Q: What is the target? Its sequence is: MSFVYSYTIRLSDTDAAGVVYFANILTIFHEAYEEFLAAEGIDLNGLIQEGSVALPIARCSLNCLKPLVCGDRVLVNLALQSLRDRGFELSYEVVAQSDPKIISARGSTRHVCIDPQKRLKVALPKQIARSLQSLPHAVEQ

A: It is an acyl-CoA thioesterase from cyanobacteria (Cyanophyceae), or possibly one domain of it.

Q: The starting design is an 83-residue minibinder: GNLSVDIEFDYNDDGTVEVYIKIRYKEDGNTAAAYAKLDADGKWSYTLFSSNKKTTTRRFSVDSLNDALFVLVRFASASLRLN

Predicted structure:
Amino acid sequence: MSFVYSYTIRLSDTDAAGVVYFANILTIFHEAYEEFLAAEGIDLNGLIQEGSVALPIARCSLNCLKPLVCGDRVLVNLALQSLRDRGFELSYEVVAQSDPKIISARGSTRHVCIDPQKRLKVALPKQIARSLQSLPHAVEQ
Amino acid sequence: GNLSVDIEFDYNDDGTVEVYIKIRYKEDGNTAAAYAKLDADGKWSYTLFSSNKKTTTRRFSVDSLNDALFVLVRFASASLRLN
Repeated sequence: MSFVYSYTIRLSDTDAAGVVYFANILTIFHEAYEEFLAAEGIDLNGLIQEGSVALPIARCSLNCLKPLVCGDRVLVNLALQSLRDRGFELSYEVVAQSDPKIISARGSTRHVCIDPQKRLKVALPKQIARSLQSLPHAVEQ
Repeated sequence: GNLSVDIEFDYNDDGTVEVYIKIRYKEDGNTAAAYAKLDADGKWSYTLFSSNKKTTTRRFSVDSLNDALFVLVRFASASLRLN
């Protein structure tokens, strides 16, 4: 079962044609990821302040499938695509709240775990790895 | 799907960051791409490519990776709309 983030498209998410800028979809993905970590008791700001690890994005992808307009109610389904010793990949699916068979966007992010002082890849903290494993695994597409 | 976006970040040991963006508008095959580099002085430069535009290079300053991504994504998406 996916972690689900509910979101209503805002006017500020749209361009002059009234359709969501794809860059704002990437922001919505990151918000879903942040909300998942928060629900698992992981404080990203606390990790940054400690300075022991950072989880920057090394890669992301997005496919915009159907346009979104202001007032659209969507669900963002979050799933684990892969989990490695020093990183992980997440997948995202934006569906209509009224009919989850209607998929408006899909995407993924790859995160790497680094020691920001040494600039070296390091193992994910066990708490973070354990939390990510609570996500369903993404279905191959 | 009518639009795809792929972004890659390389975090180099010397403190530089390289960013590669590729955008493809599947309906008509138009593409835009951007390359950006954060140099050791903390200054970004970027190059924008599109199937319908001349290559341009600009420099700008941003304080964070998120700000740089936001700028690059806006530049790449604007090239598709301005064509």

Which site does it occupy?

A: Its first strand pairs, backbone to backbone, with the target strand running from A58 to C64. Binder L3, V5, I23, V73 and S77 gather around the target's helical F22, while binder F9 and Y11 rest against target I57. All structures and effects on binding here come from a prediction model, not from laboratory measurement.

Q: Each candidate is compared with the parent, the best design so far. In the starting binder, strand residue D6 grazes target C60 and S61, and helix residue R81 lies against target Y21 and forms a salt bridge with D15. Is D6E/R81E predicted to bind more strongly?

A: No, it appears comparable, and the parent stays. E6 reaches a salt bridge with target R59, but E81 puts a negative charge near target D15. The two effects may cancel.

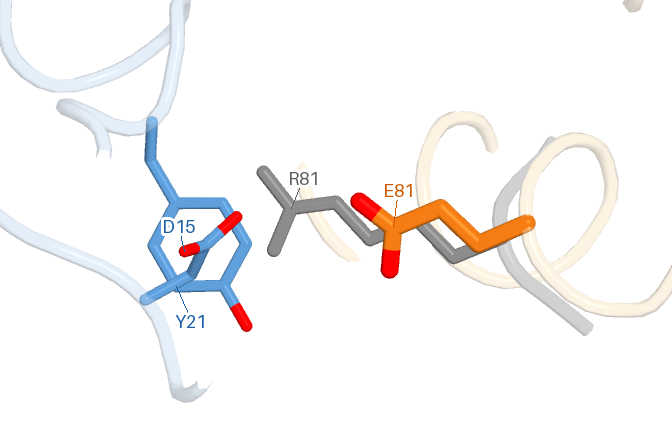
R81E beside target D15 and Y21, with the old side chain gray, the new one orange and target residues blue. Only one of the repeated predictions is pictured each time, with dashes for its possible hydrogen bonds; some don't hold up in repeat predictions, and the text doesn't count them.

Q: Binder V17, in the second strand, has no stable contact, and S77, in the helix, touches target F22. Is the binder improved by V17T/S77Y?

A: It appears so in the prediction, and this becomes the parent. The binder repositions: T17 hydrogen-bonds to target R119, N12 and T16 add backbone hydrogen bonds to it, and R81 leaves target D15 and Y21. Y77 has no lasting contact. Threonine offers a hydroxyl that valine lacks, which may help, though neither substitution is tested alone.

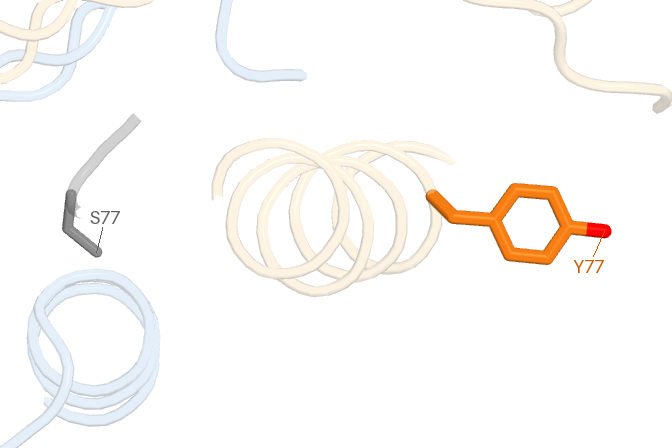
S77Y, with the old binder laid onto the new pose and no target residue close enough to draw.

Q: Binder G15, in the second strand, brushes target R119, while loop residue L82 makes no regular contact. What affinity change is expected for G15W/L82M?

A: A large decrease, so the parent stands. The model finds no reliable placement for this candidate. Tryptophan may crowd R119 or disturb a backbone shape that glycine allows, but L82M could contribute too.

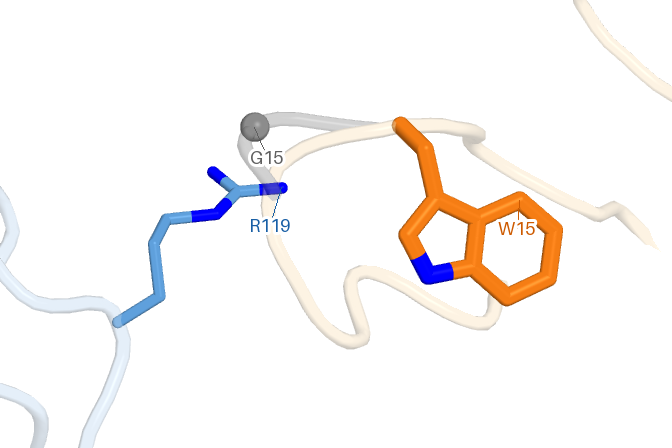
G15W near target R119, with the variant laid onto the earlier design's pose.

Q: In the binder's first strand, I7 packs against target C60, and F9 against I57 and A58. Gain, loss or no change from I7Y/F9L?

A: No predicted change, and neither is kept. The backbone pairing survives a shift in pose. Y7 reaches target I57 as well as C60, while the smaller L9 loses its packing. Binder D6 and L69 gain contacts with target S61 and F22, respectively, but Y11 lets go of I57 and N12 of R119. It looks like an even trade.

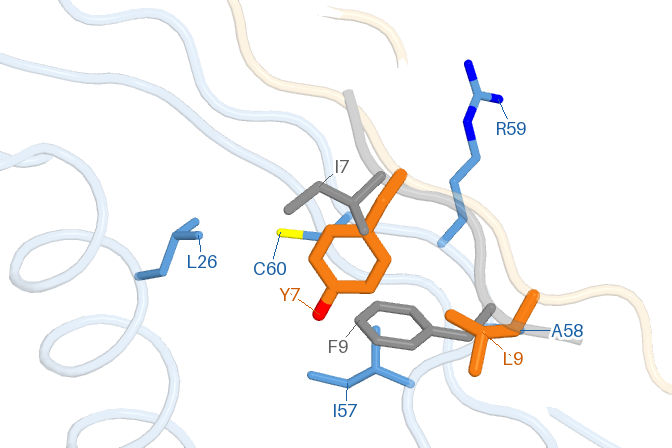
I7Y/F9L with target L26, I57, A58, R59 and C60.

Q: Binder loop residue D13 skims target K118 and R119; helix residues A68 and F75 have no settled contacts. Does D13E/A68G/F75K improve recognition of the target?

A: Yes, predicted recognition improves, and all three carry forward. The longer E13 lies against target L120, G68 makes a backbone hydrogen bond with Y21, and K75 just reaches N24 and T27. Extra reach in the loop and a closer approach by the helix are both plausible causes.

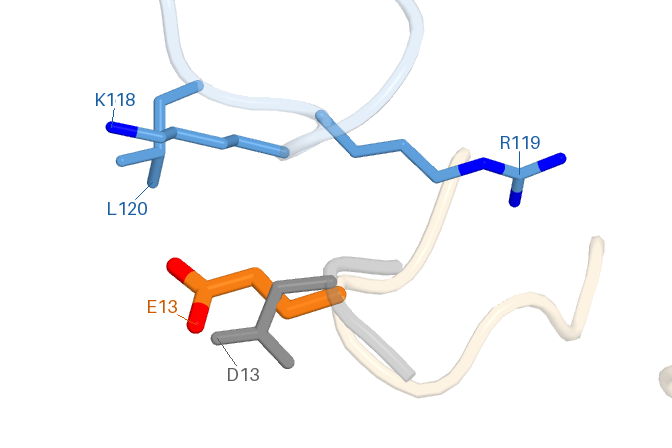
D13E with target K118, R119 and L120.

Q: Binder T16 has a backbone hydrogen bond with target R119, and the terminal N83 has no consistent partner. Would T16D/N83L strengthen the grip?

A: No, the modelled grip is far weaker, with no trustworthy pose, and both are dropped. Aspartate might seem to suit a nearby arginine, but it favors strands less than threonine does and could unsettle that backbone contact. The effect of N83L cannot be separated out.

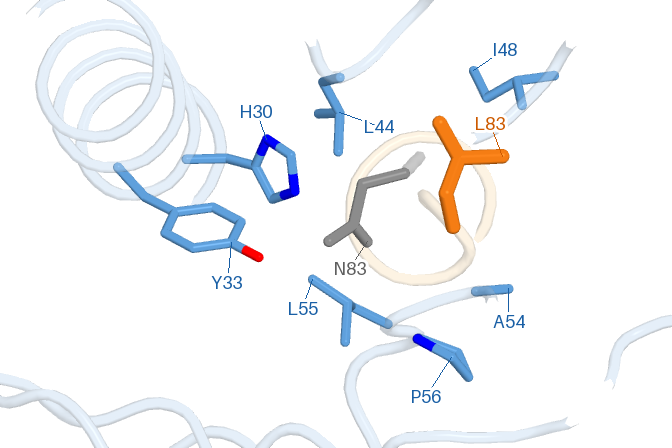
N83L with target H30, Y33, L44, I48, A54, L55 and P56.

Q: In the current parent, helix residue V73 no longer touches the target steadily. Is V73L predicted to bind more strongly?

A: Yes, it appears to, and it becomes the parent. L73 packs against target F22. As the pose adjusts, binder Y77 also meets F22 and F70 meets A23, although I7 loses its packing on C60. Leucine is longer than valine and better suited to a helix, so it probably seats the helix more snugly on this hydrophobic patch.

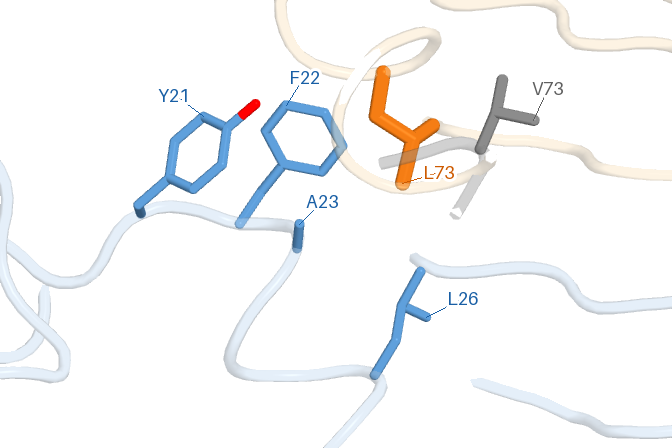
V73L with target Y21, F22, A23 and L26, the old binder laid onto the new pose.

Q: Next along the binder helix, R74 makes a backbone hydrogen bond with target Y21. Does R74E improve the binder?

A: It appears not; predicted binding worsens, and R74 stays. E74 holds no contact, and binder V5, F70 and Y77 lose their packing on target L62, A23 and F22, respectively. New contacts from binder I7, L69 and F70 evidently do not compensate. A negative charge may be unwelcome here, perhaps because target D15 is in the vicinity.

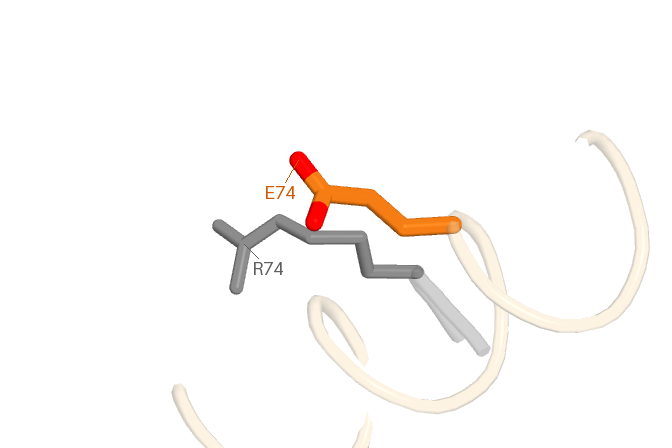
R74E, with the old binder laid onto the new pose and no target residue within drawing range.

Q: Binder N2, at the start of the first strand, only grazes target C64 and L65, and helix residue F70 rests on A23. What is the expected affinity change for N2R/F70H?

A: An increase, giving a new parent. R2 pairs its backbone with target C64, while H70 keeps the contact with A23. Securing the end of the strand may be what helps, although the more polar ring at 70 could also matter.

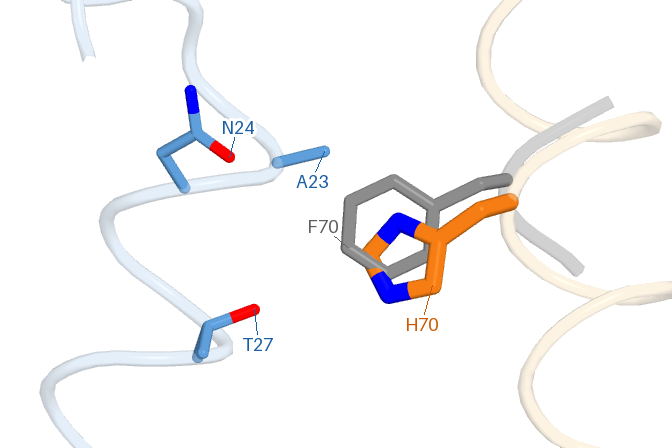
F70H with target A23, N24 and T27.

Q: Binder N52 sits in a loop with no stable target contact. Gain, loss or no change from N52K?

A: A predicted gain, so K52 is kept. It has no stable contact either, leaving the result unexplained by the interface.

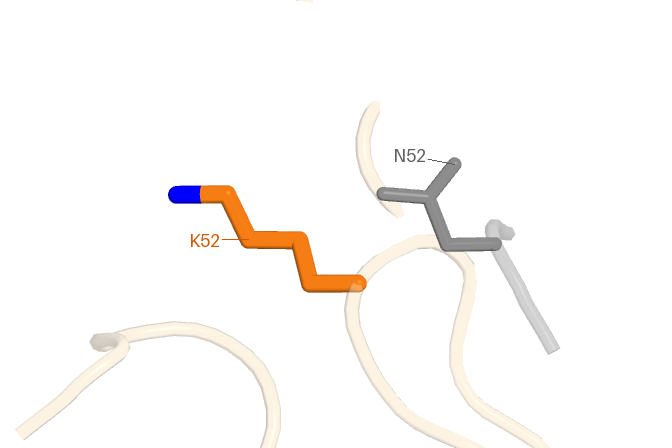
N52K, with the old binder laid onto the new pose and no target residue near enough to show.

Q: Binder E8, in the first strand, lightly touches target A58 and R59. R74 now packs against target Y21 as well as bonding to it. Does E8D/R74K confer better recognition?

A: No; computed recognition is unaffected, and the parent remains. D8 forms a salt bridge with target R59, while K74 keeps the backbone hydrogen bond but loses the packing. These conservative changes may offset each other, or both may matter little.

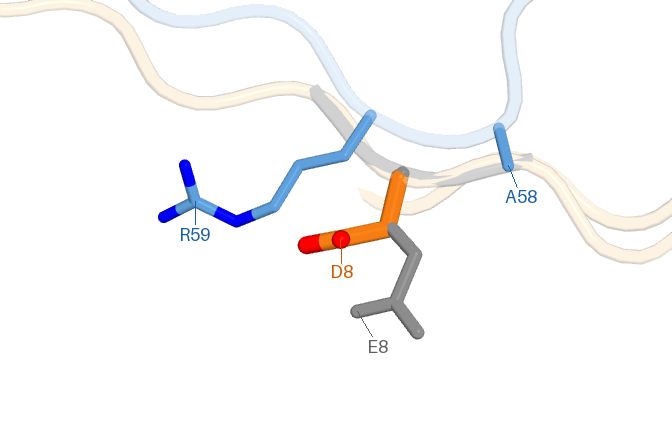
E8D with target A58 and R59.

Q: Binder loop residue S64 has no regular partner, and R74 still lies against target Y21. Would S64T/R74Y tighten the hold?

A: Yes, it strengthens predicted binding, and both carry forward. Y74 retains the backbone hydrogen bond and the packing with Y21, and T64 makes no steady contact. An aromatic ring may fit Y21 better than a flexible arginine, but the contacts look alike and T64 could act indirectly.

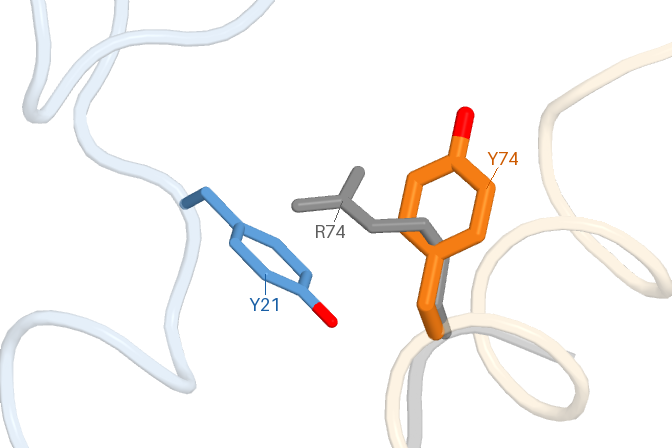
R74Y beside target Y21.

Q: Binder L3 packs against target F22 and C64 and pairs with the C64 backbone; I7 pairs with C60. Is L3Q/I7Q predicted to bind more strongly?

A: No, it appears to bind far more weakly and is set aside. No dependable pose emerges. Glutamine can make the same backbone bonds, so the likelier problem is putting polar side chains on the strand's hydrophobic face.

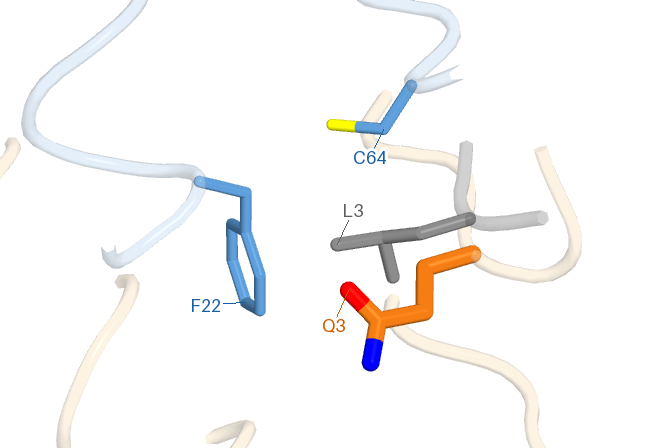
L3Q with target F22 and C64.

Q: On the same binder strand, S4 brushes target L62, while V5 pairs with L62 and packs against it and F22. Is S4N/V5I an improvement?

A: It appears not; modelled binding worsens, so the parent stays. I5 keeps valine's contacts, and N4 only skims target L62 and N63. The contacts do not explain the loss, though isoleucine may be too bulky or asparagine a poorer strand former.

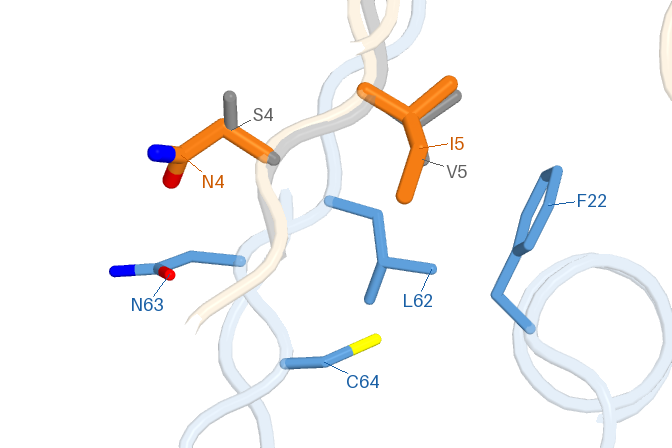
S4N/V5I with target F22, L62, N63 and C64.

Q: Binder L3 and L73 both touch target F22, along with C64 and A23, respectively. G15 now has a backbone hydrogen bond with target R119. What affinity change is expected for L3E/G15N/L73A?

A: A large decrease, and none is kept. The model cannot place the binder with confidence. A charge at 3 and a small side chain at 73 would strip hydrophobic cover from F22, while losing glycine may disturb the R119 contact. Any of these could be responsible.

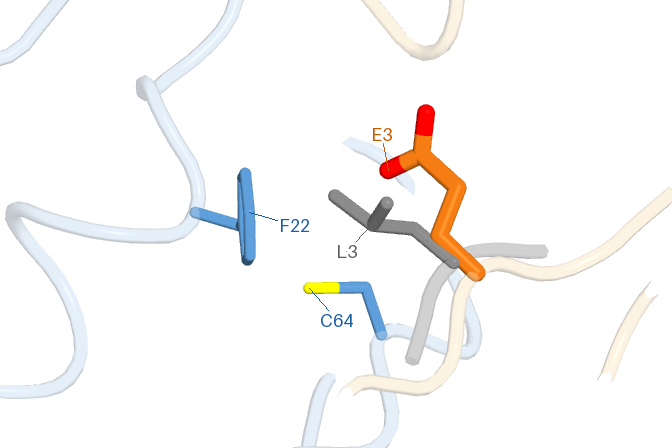
L3E with target F22 and C64.

Q: Binder R2 pairs with target C64 and lies against L65 and P67. S4 grazes target L62, and T16 has its backbone bond with R119. Gain, loss or no change from R2L/S4I/T16Q?

A: A large predicted loss, leaving the parent in place. L2 keeps target C64 and L65 but misses P67, and I4 makes only glancing contacts. Q16 loses target R119, and binder Y11 loses its hold on I57 and R119, although D6 gains a salt bridge with R59 and I7 packs on C60. As with T16D, replacing threonine may loosen the region around R119, but neither candidate isolates it.

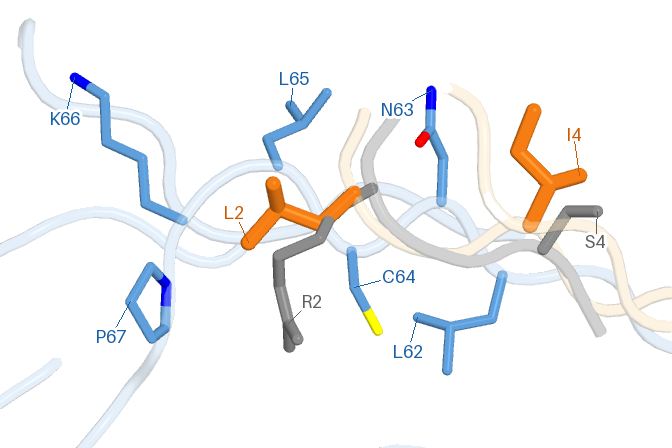
R2L/S4I with target L62, N63, C64, L65, K66 and P67.

Q: In this parent, binder E8 rests against target R59 and forms a salt bridge with it. Does E8D alone improve recognition?

A: No; predicted recognition is about the same, and E8 stays. The shorter D8 gives up the packing but keeps the salt bridge, suggesting that either acid serves.

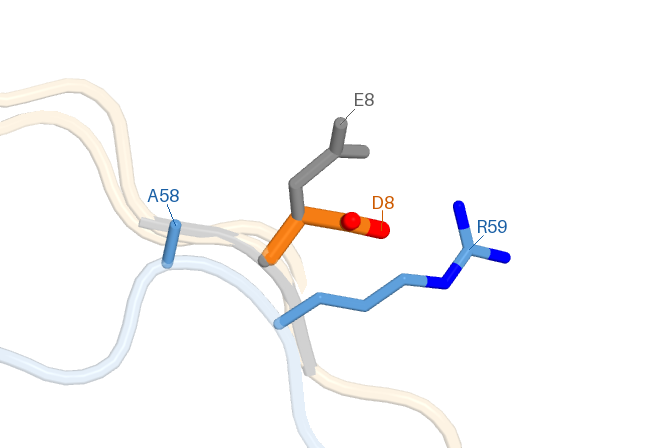
E8D beside target A58 and R59.

Q: Which design is best overall?

A: The parent established by S64T/R74Y: GRLSVDIEFDYNEDGTTEVYIKIRYKEDGNTAAAYAKLDADGKWSYTLFSSKKKTTTRRFSVDTLNDGLHVLLYKAYASLRLN

It carries N2R/D13E/V17T/N52K/S64T/A68G/F70H/V73L/R74Y/F75K/S77Y. It is predicted to bind far better than the starting design, with a confidently modelled interface. Binder Y77, initially without a steady partner, now hydrogen-bonds to target D15 and packs against Y21 and F22.

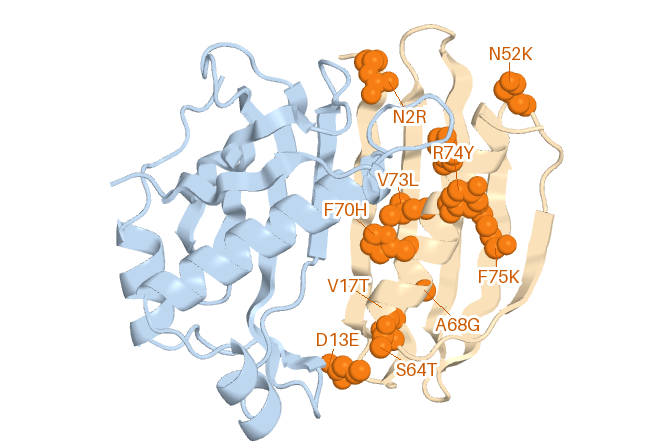
The whole final complex, with the target pale blue, the binder pale orange and side chains that differ from the start as orange spheres.

Q: What does this target want from a binder?

A: The predictions favor a strand paired along target A58 to C64, with hydrophobic L3 and V5 facing F22, aromatic F9 and Y11 at I57, and R2 reaching L65 and P67. Either acid at binder position 8 suits target R59. On the binder helix, they favor leucine at 73 against target F22, with rings at 70, 74 and 77 covering A23, Y21 and F22. Around target R119, they favor binder G15, T16 and T17 supplying hydrogen bonds.

They disfavor glutamate at binder position 74. Polar or charged residues at 3, and replacements for G15 or T16, also look worth avoiding, though that evidence comes only from combined substitutions.